# Swapping side chains on an antibody against a PilZ domain-containing protein

The site on this PilZ domain-containing protein posed a problem of mixed chemistry. Across its strands, loops and helical surface, leucines and aromatic rings lay among lysines and glutamates. A binder had to cover the nonpolar groups while leaving the nearby charges with either water or a suitable partner.

Target sequence: MIELRKSPRITVTWRAGVKLPDGKLVLAKLVNISAEGVLLHTTENLIPQRSYPMLIEIPGIFQESQIYKVSCKGTIRHAILSGEVYHVGIQLSEMSELHTELVTAWISKTAHLS

Starting antibody Fv: VH: QVQLQESGPGLVKPSETLSLTCTVSGFSLDENEFHWVRQAPGKGLEWLGVIDIFDTTDYNTPFTSRLTISVDTSKNQFSLKLSSVTAADTAVYYCARNGYTLDFHWGQGTLVTVSS VL: EIVLTQSPDFQSVTPKEKVTITCRASQSIFRGLHWYQQKPDQSPKLLIKHASTLESGIPSRFSGSGSGTDFTLTINSLEAEDAATYYCQQGLVFPFTFGQGTKLEIK

Predicted complex (target, then binder):
Amino acid sequence: MIELRKSPRITVTWRAGVKLPDGKLVLAKLVNISAEGVLLHTTENLIPQRSYPMLIEIPGIFQESQIYKVSCKGTIRHAILSGEVYHVGIQLSEMSELHTELVTAWISKTAHLS
Amino acid sequence: QVQLQESGPGLVKPSETLSLTCTVSGFSLDENEFHWVRQAPGKGLEWLGVIDIFDTTDYNTPFTSRLTISVDTSKNQFSLKLSSVTAADTAVYYCARNGYTLDFHWGQGTLVTVSS
Amino acid sequence: EIVLTQSPDFQSVTPKEKVTITCRASQSIFRGLHWYQQKPDQSPKLLIKHASTLESGIPSRFSGSGSGTDFTLTINSLEAEDAATYYCQQGLVFPFTFGQGTKLEIK
Repeated sequence: MIELRKSPRITVTWRAGVKLPDGKLVLAKLVNISAEGVLLHTTENLIPQRSYPMLIEIPGIFQESQIYKVSCKGTIRHAILSGEVYHVGIQLSEMSELHTELVTAWISKTAHLS
Repeated sequence: QVQLQESGPGLVKPSETLSLTCTVSGFSLDENEFHWVRQAPGKGLEWLGVIDIFDTTDYNTPFTSRLTISVDTSKNQFSLKLSSVTAADTAVYYCARNGYTLDFHWGQGTLVTVSS
Repeated sequence: EIVLTQSPDFQSVTPKEKVTITCRASQSIFRGLHWYQQKPDQSPKLLIKHASTLESGIPSRFSGSGSGTDFTLTINSLEAEDAATYYCQQGLVFPFTFGQGTKLEIK
């Protein structure tokens, strides 16, 4: 299988969160990201095929101490329990072109460093 | 149709707390972040702070000790409290929201005068 | 904090002429720059979002360009009702910041 059909993913250690229908906030570690999706580690079981409001903290490309708070929606594609942590694959939507440019810039920067 | 409407007293005495409420209609509080911006008479625009969809606040540096922004989802409202006001806090106060498009949608603004 | 510096602070212009206002950011903000028009005793009115996208209902004589650190608002063929103060704003990184404003008057 050729893996070139999907956007590149980069490994990161960023913060993210998911807002549940009852208003509960689920904090998560974002472990990889592409223009279309993320993988989160969280202690909460997120139901596949459901969509949630999300906030992703992305460091600035030129000044990593600056944090961009990226609002979007995420659709749960899978959630797999490994130990005490769910590994949650999420398809992103409702992300602005501007935030998509930030993610793409990070992917490009990481590709040049590797 | 999205609407943001500021309300609160137009006159506040020095050293007291300025309290404003923004009533929100036409969109989800769970998918938007809410901001306060002010403008002193004859001056430029000054961003005060935000409450995000995680109910986490970020305040502009000069206001970190005096400003509180909060949300009440049961009333579709968010609020500003600014403590220890002086004449320098006289301004038109705007509430605003950002959704996924990242551009502000502004309220009408309300003038607050700080005077004895 | 990202500082936005507008130029000029003030400009007196003749109707029908082209007007250019610049905004420079202290670091790259990609295309995360918005332009607002504010007339006396009114709230700010969004003109241009994301550097170059004209807001619905805004006359086509307004345009924006730029990315990174250097941005321009252009009014092609100024009209009398365009006398106002113009602000740029970055809305990507907290704290959000505004330029100091450019006051535009008709001769």

Residues were numbered sequentially along each chain, not by an antibody convention, and binder residues are labelled heavy or light. Every structure and binding effect described here was computed, and none was measured.

## 1. Heavy F54→P / D58→R

The swaps heavy F54→P / D58→R, both in CDR-H2, gave a large predicted loss against the starting design. The phenylalanine had rested on target strand residues G17, V18, L25, L27 and L55, while the aspartate had formed a salt bridge with target K69. The candidate could not be placed reliably. Proline may have distorted the loop, and arginine may have repelled the lysine.

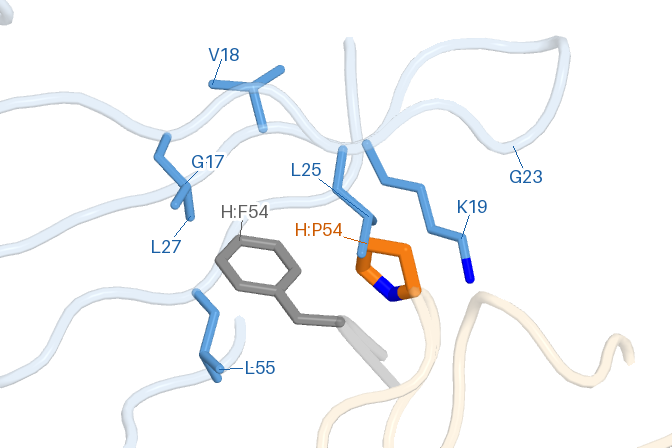
Heavy F54→P laid onto the earlier design's pose near target G17, V18, L25, L27 and L55, with the old side chain gray, the new one orange and the target's residues blue. Throughout, dashed lines are the polar contacts of just the one model drawn; the text goes by what most predictions agree on, which may be fewer bonds.

## 2. Heavy Y100→T

Heavy Y100→T scored far below the running best. This CDR-H3 tyrosine had lain across target S71, C72, K73 and E94. No dependable pose emerged with threonine, whose short, branched side chain probably could not span the surface covered by the ring.

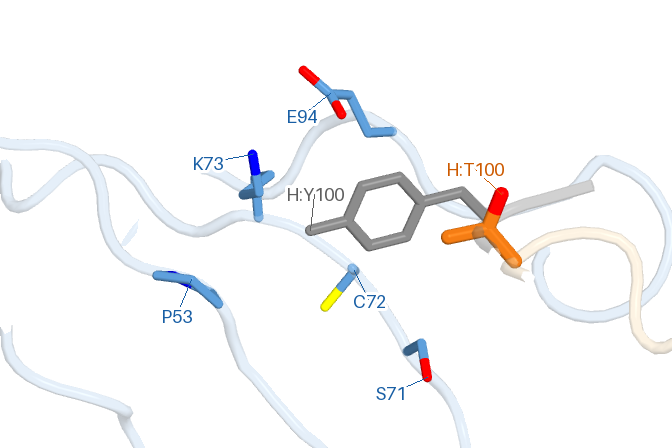
Heavy Y100→T beside target S71, C72, K73 and E94.

## 3. Heavy E33→Y / I53→L

The calculation strongly disfavored heavy E33→Y / I53→L. Heavy E33 in CDR-H1 had lacked a steady partner, whereas heavy I53 in CDR-H2 had touched target L55 and made a backbone hydrogen bond to target K19. The new geometry was uncertain. Either tyrosine's bulk or leucine's different branching could have disturbed the fit.

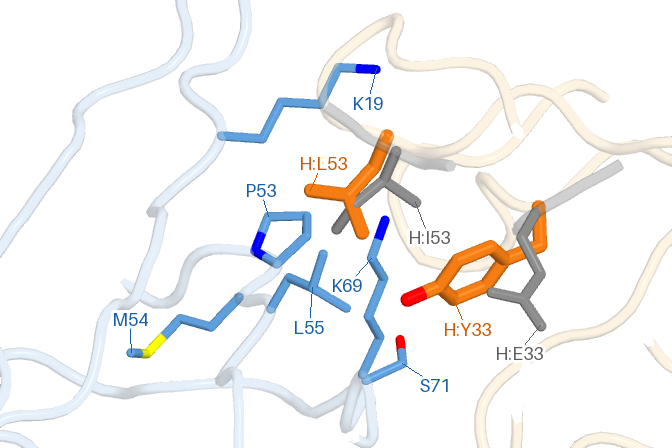
Heavy E33→Y / I53→L with target K19, P53, L55, K69 and S71.

## 4. Light L92→N / V93→K

For light L92→N / V93→K in CDR-L3, the predicted effect was strongly negative. The leucine had met target Y68 and L98, and the valine had met target Q66 and Y68. Although the new contacts could not be assigned, an amide and a charged amine were plausibly too costly to strip of water against this largely nonpolar patch.

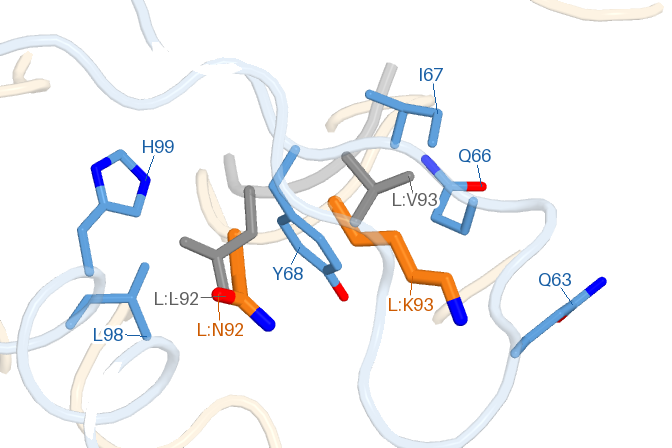
Light L92→N / V93→K near target Q66, Y68 and L98.

## 5. Heavy I53→V / light F94→L

A large predicted loss followed heavy I53→V / light F94→L. The isoleucine had contacted target K19 and L55, and the CDR-L3 phenylalanine had leaned on target K69. Both replacements were smaller but still nonpolar, so shape may have mattered. Without a trustworthy pose, the contacts did not explain the size of the loss.

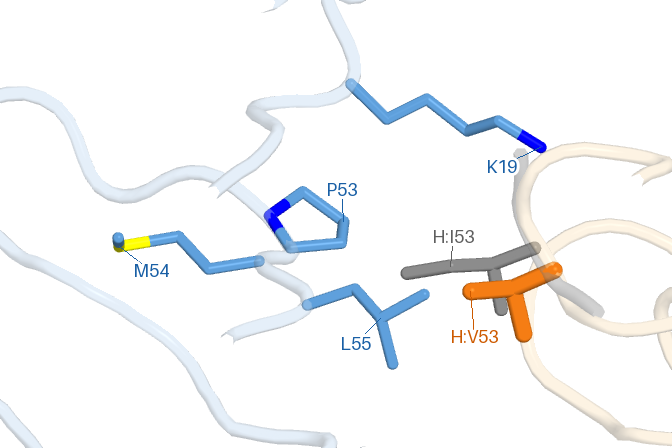
Heavy I53→V beside target K19, P53, M54 and L55.

## 6. Light R31→H / G32→M

Light R31→H / G32→M in CDR-L1 was heavily disfavored by the calculation. Both original residues had grazed target L98, and the arginine had also just reached target E101. The candidate's placement was unresolved. Methionine may have crowded a space suited to glycine, and histidine would have given up most of the positive charge near a glutamate.

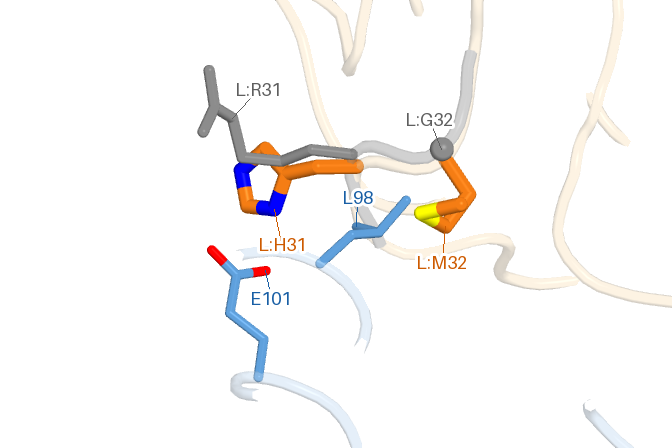
Light R31→H / G32→M laid onto the earlier design's pose near target L98 and E101.

## 7. Heavy E33→Y / light L92→M

With heavy E33→Y / light L92→M, the candidate scored far below the running best. The glutamate had made no lasting contact, and the leucine had sat against target Y68 and L98. Neither replacement could be located with confidence. Tyrosine at heavy 33 had now accompanied two large predicted losses, but each time alongside another swap that could have been responsible.

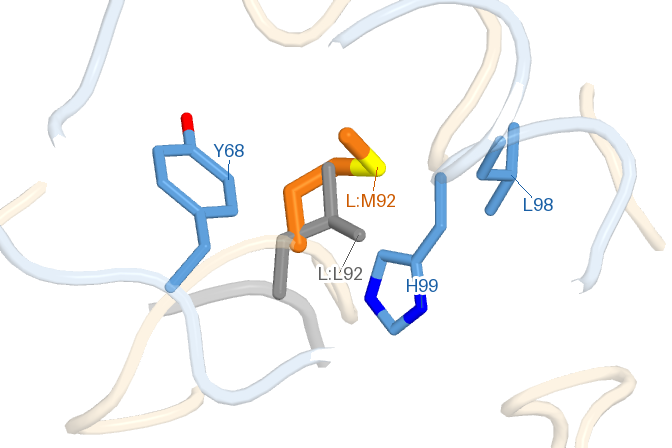
Light L92→M with target Y68, L98 and H99.

## 8. Heavy D52→Y

The predicted effect of heavy D52→Y was sharply negative. This CDR-H2 aspartate had touched target L55 and paired with the charge of target K69. The model gave no settled arrangement for tyrosine, which removed the negative charge and probably demanded more room than the position offered.

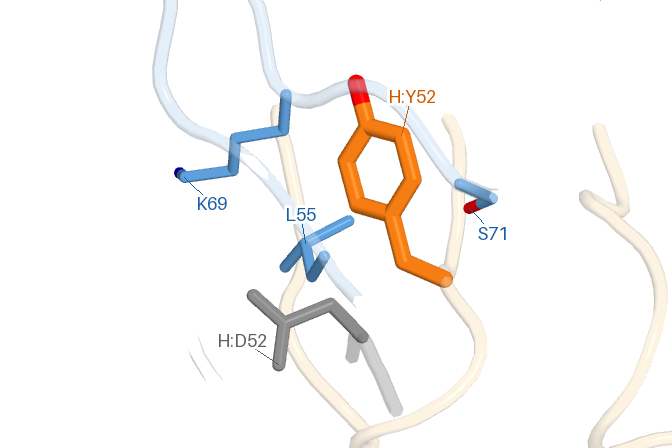
Heavy D52→Y beside target L55, K69 and S71.

## 9. Heavy D30→S / E33→Q

Heavy D30→S / E33→Q in CDR-H1 gave a predicted gain, and this candidate replaced the starting design as the running best. Serine stayed against target K19 but lost the aspartate's salt bridge to it. Glutamine brushed target L55, K69 and S71, where glutamate had held no steady contact. These small changes did not clearly explain the gain, although they suggested that the salt bridge to target K19 was dispensable.

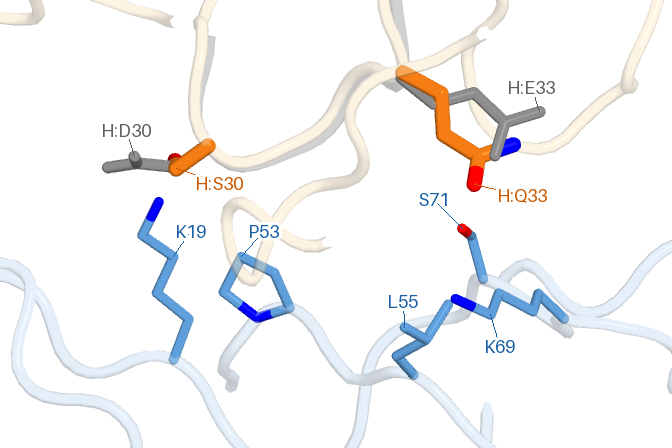
Heavy D30→S / E33→Q near target K19, L55, K69 and S71.

## 10. Heavy Y100→E / L102→N

The CDR-H3 pair heavy Y100→E / L102→N scored far below the new running best. The tyrosine had still covered target S71, C72, K73 and E94, and the leucine had rested on target H99. No reliable complex was predicted. Losing the ring was a plausible cause, as in candidate 2, perhaps compounded by placing an acid near target E94.

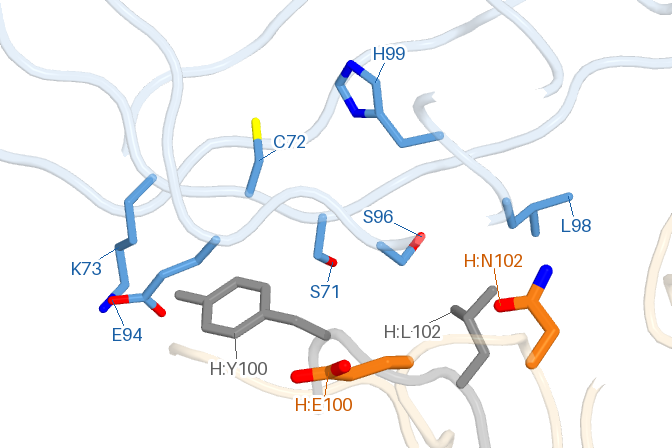
Heavy Y100→E / L102→N with target S71, C72, K73, E94 and H99.

## 11. Heavy Y100→A / light G32→A

Heavy Y100→A / light G32→A brought a large predicted loss. One swap reduced the broadly contacting tyrosine to a methyl group, and the other added a methyl where glycine had skimmed target L98. The resulting pose was doubtful and the effects inseparable, but every candidate lacking heavy Y100 had scored poorly.

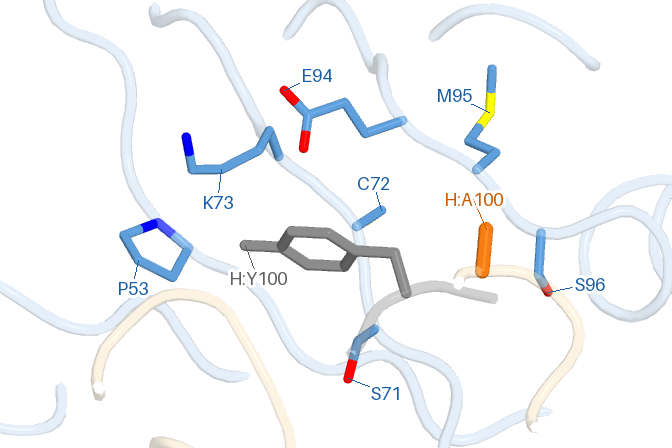
Heavy Y100→A beside target S71, C72, K73 and E94.

## 12. Heavy Q33→E / L102→D

The calculation favored heavy Q33→E / L102→D, and both swaps were carried forward alongside heavy S30. The restored glutamate kept only a faint contact with target S71. At heavy 102, leucine's packing against target H99 gave way to glancing contacts with target S96, L98 and H99.

Elsewhere, light F30 gained contact with target I61, while heavy S30 drew away from target K19 and heavy I53 from target P53 and L55. The gain may have reflected a shift across the interface, since neither new acid formed a salt bridge with the target.

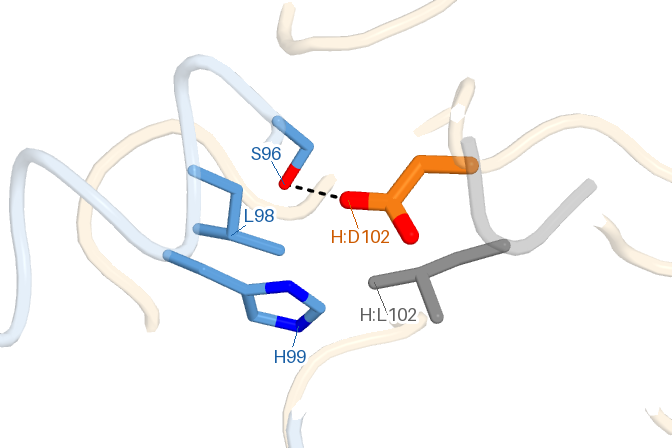
Heavy L102→D near target S96, L98 and H99.

## 13. Heavy T101→Q

Heavy T101→Q scored above the running best and took its place. This CDR-H3 threonine had made no consistent contact, whereas glutamine formed a hydrogen bond to target E94 and lay against target S96. Light R31 also settled onto target L98. The longer side chain probably brought a hydrogen-bond donor to a partner beyond threonine's reach.

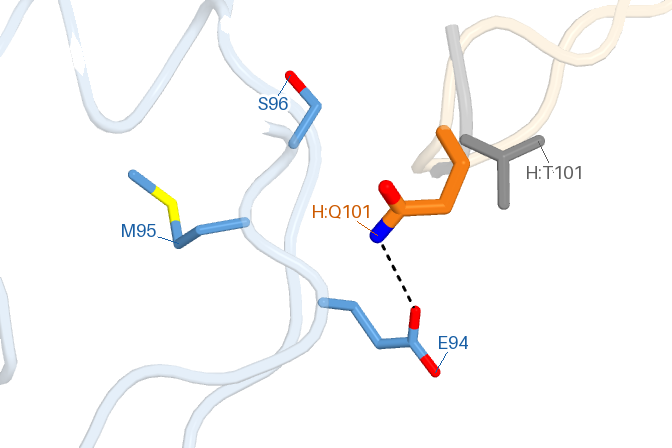
Heavy T101→Q with target E94, M95 and S96.

## 14. Heavy Q101→F / light R31→V

Heavy Q101→F / light R31→V was strongly disfavored by the calculation. Phenylalanine lay along target E94, M95 and S96 but could not keep glutamine's hydrogen bond. Valine touched target E97 and L98, giving up arginine's salt bridge to target E97 and its contact with target E101. Both new side chains reached the surface, which suggested that nonpolar contact was a poor substitute for one or both of the polar bonds.

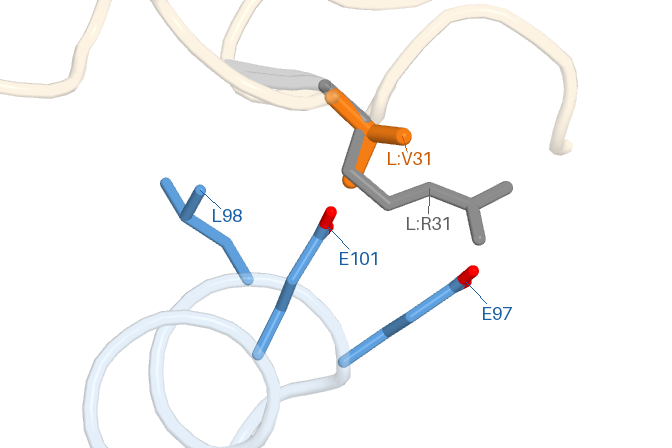
Light R31→V beside target E97, L98 and E101.

## 15. Heavy F54→L

The predicted effect of heavy F54→L was about neutral, and the running best kept its phenylalanine. Leucine retained target G17, L25 and L55 but lost target V18 and L27. Meanwhile, heavy D52 gained contact with target L55, and heavy I53 with target P53 and M54. Closer packing by these neighbours may have compensated for the smaller side chain.

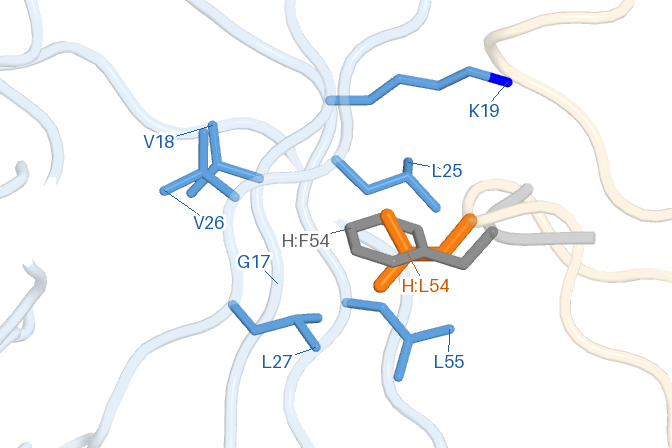
Heavy F54→L near target G17, V18, L25, L27 and L55.

## 16. Light F30→P

Light F30→P gave a predicted loss and was not kept. The CDR-L1 ring had spanned target loop residues I61 and F62 and target helix residues E101 and L102, whereas proline found no stable contact. Light R31 also lost its packing against target L98 and E101, as did light L92 against target L102. Removing the ring, constraining the backbone, or both may have loosened this side of the interface.

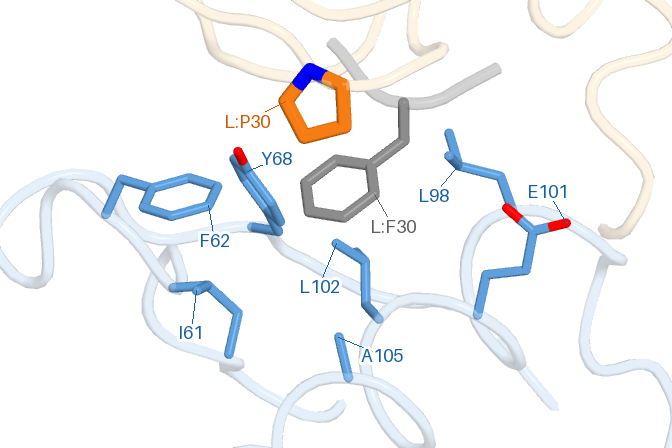
Light F30→P with target I61, F62, L98, E101 and L102.

## The final design and what the predictions favored

Candidate 13 was the best overall and scored far above the starting design. It carried heavy D30→S / T101→Q / L102→D, with heavy E33 restored and the light chain unchanged. Its interface was predicted with confidence.

Final antibody Fv: VH: QVQLQESGPGLVKPSETLSLTCTVSGFSLSENEFHWVRQAPGKGLEWLGVIDIFDTTDYNTPFTSRLTISVDTSKNQFSLKLSSVTAADTAVYYCARNGYQDDFHWGQGTLVTVSS VL: EIVLTQSPDFQSVTPKEKVTITCRASQSIFRGLHWYQQKPDQSPKLLIKHASTLESGIPSRFSGSGSGTDFTLTINSLEAEDAATYYCQQGLVFPFTFGQGTKLEIK

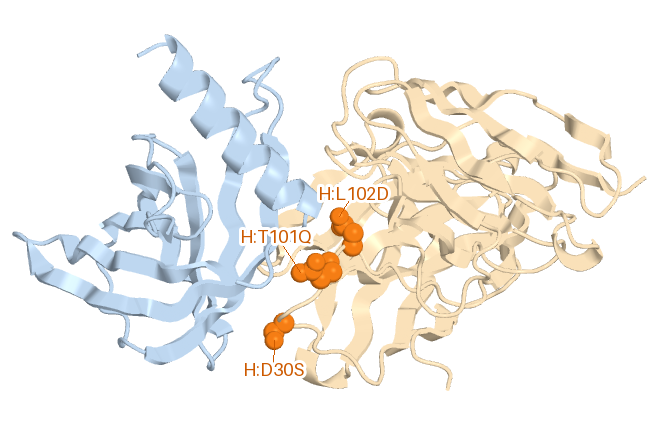
The whole final complex, with the target pale blue, the binder pale orange and the side chains that differ from the start shown as orange spheres.

The predictions favored broad side chains at three places. Heavy 100 called for tyrosine across target S71, C72, K73 and E94, and light 30 did better with phenylalanine than with proline between the target's loop and helix. Heavy 54 accepted either phenylalanine or leucine over target G17, L25 and L55. Nonpolar light L92 and V93 also appeared to suit target Y68, though that evidence came only from paired swaps.

Around these contacts, the favored design matched target charges with polar partners. Acidic heavy D52 and D58 met target K69, the amide of heavy Q101 bonded to target E94, and basic light R31 met target E97. Of these, heavy D52 and Q101 were supported by single swaps. Serine at heavy 30 and aspartate at heavy 102 accompanied predicted gains, but neither was tested alone.

The calculations argued against shrinking heavy Y100, replacing heavy D52 with a bulky neutral ring, or putting proline in place of a contacting phenylalanine. They also disfavored making light 92 and 93 polar together, or making heavy 101 and light 31 nonpolar together. Overall, they favored a binder that covered the target's nonpolar patches and offered the neighbouring charges partners of suitable length and chemistry.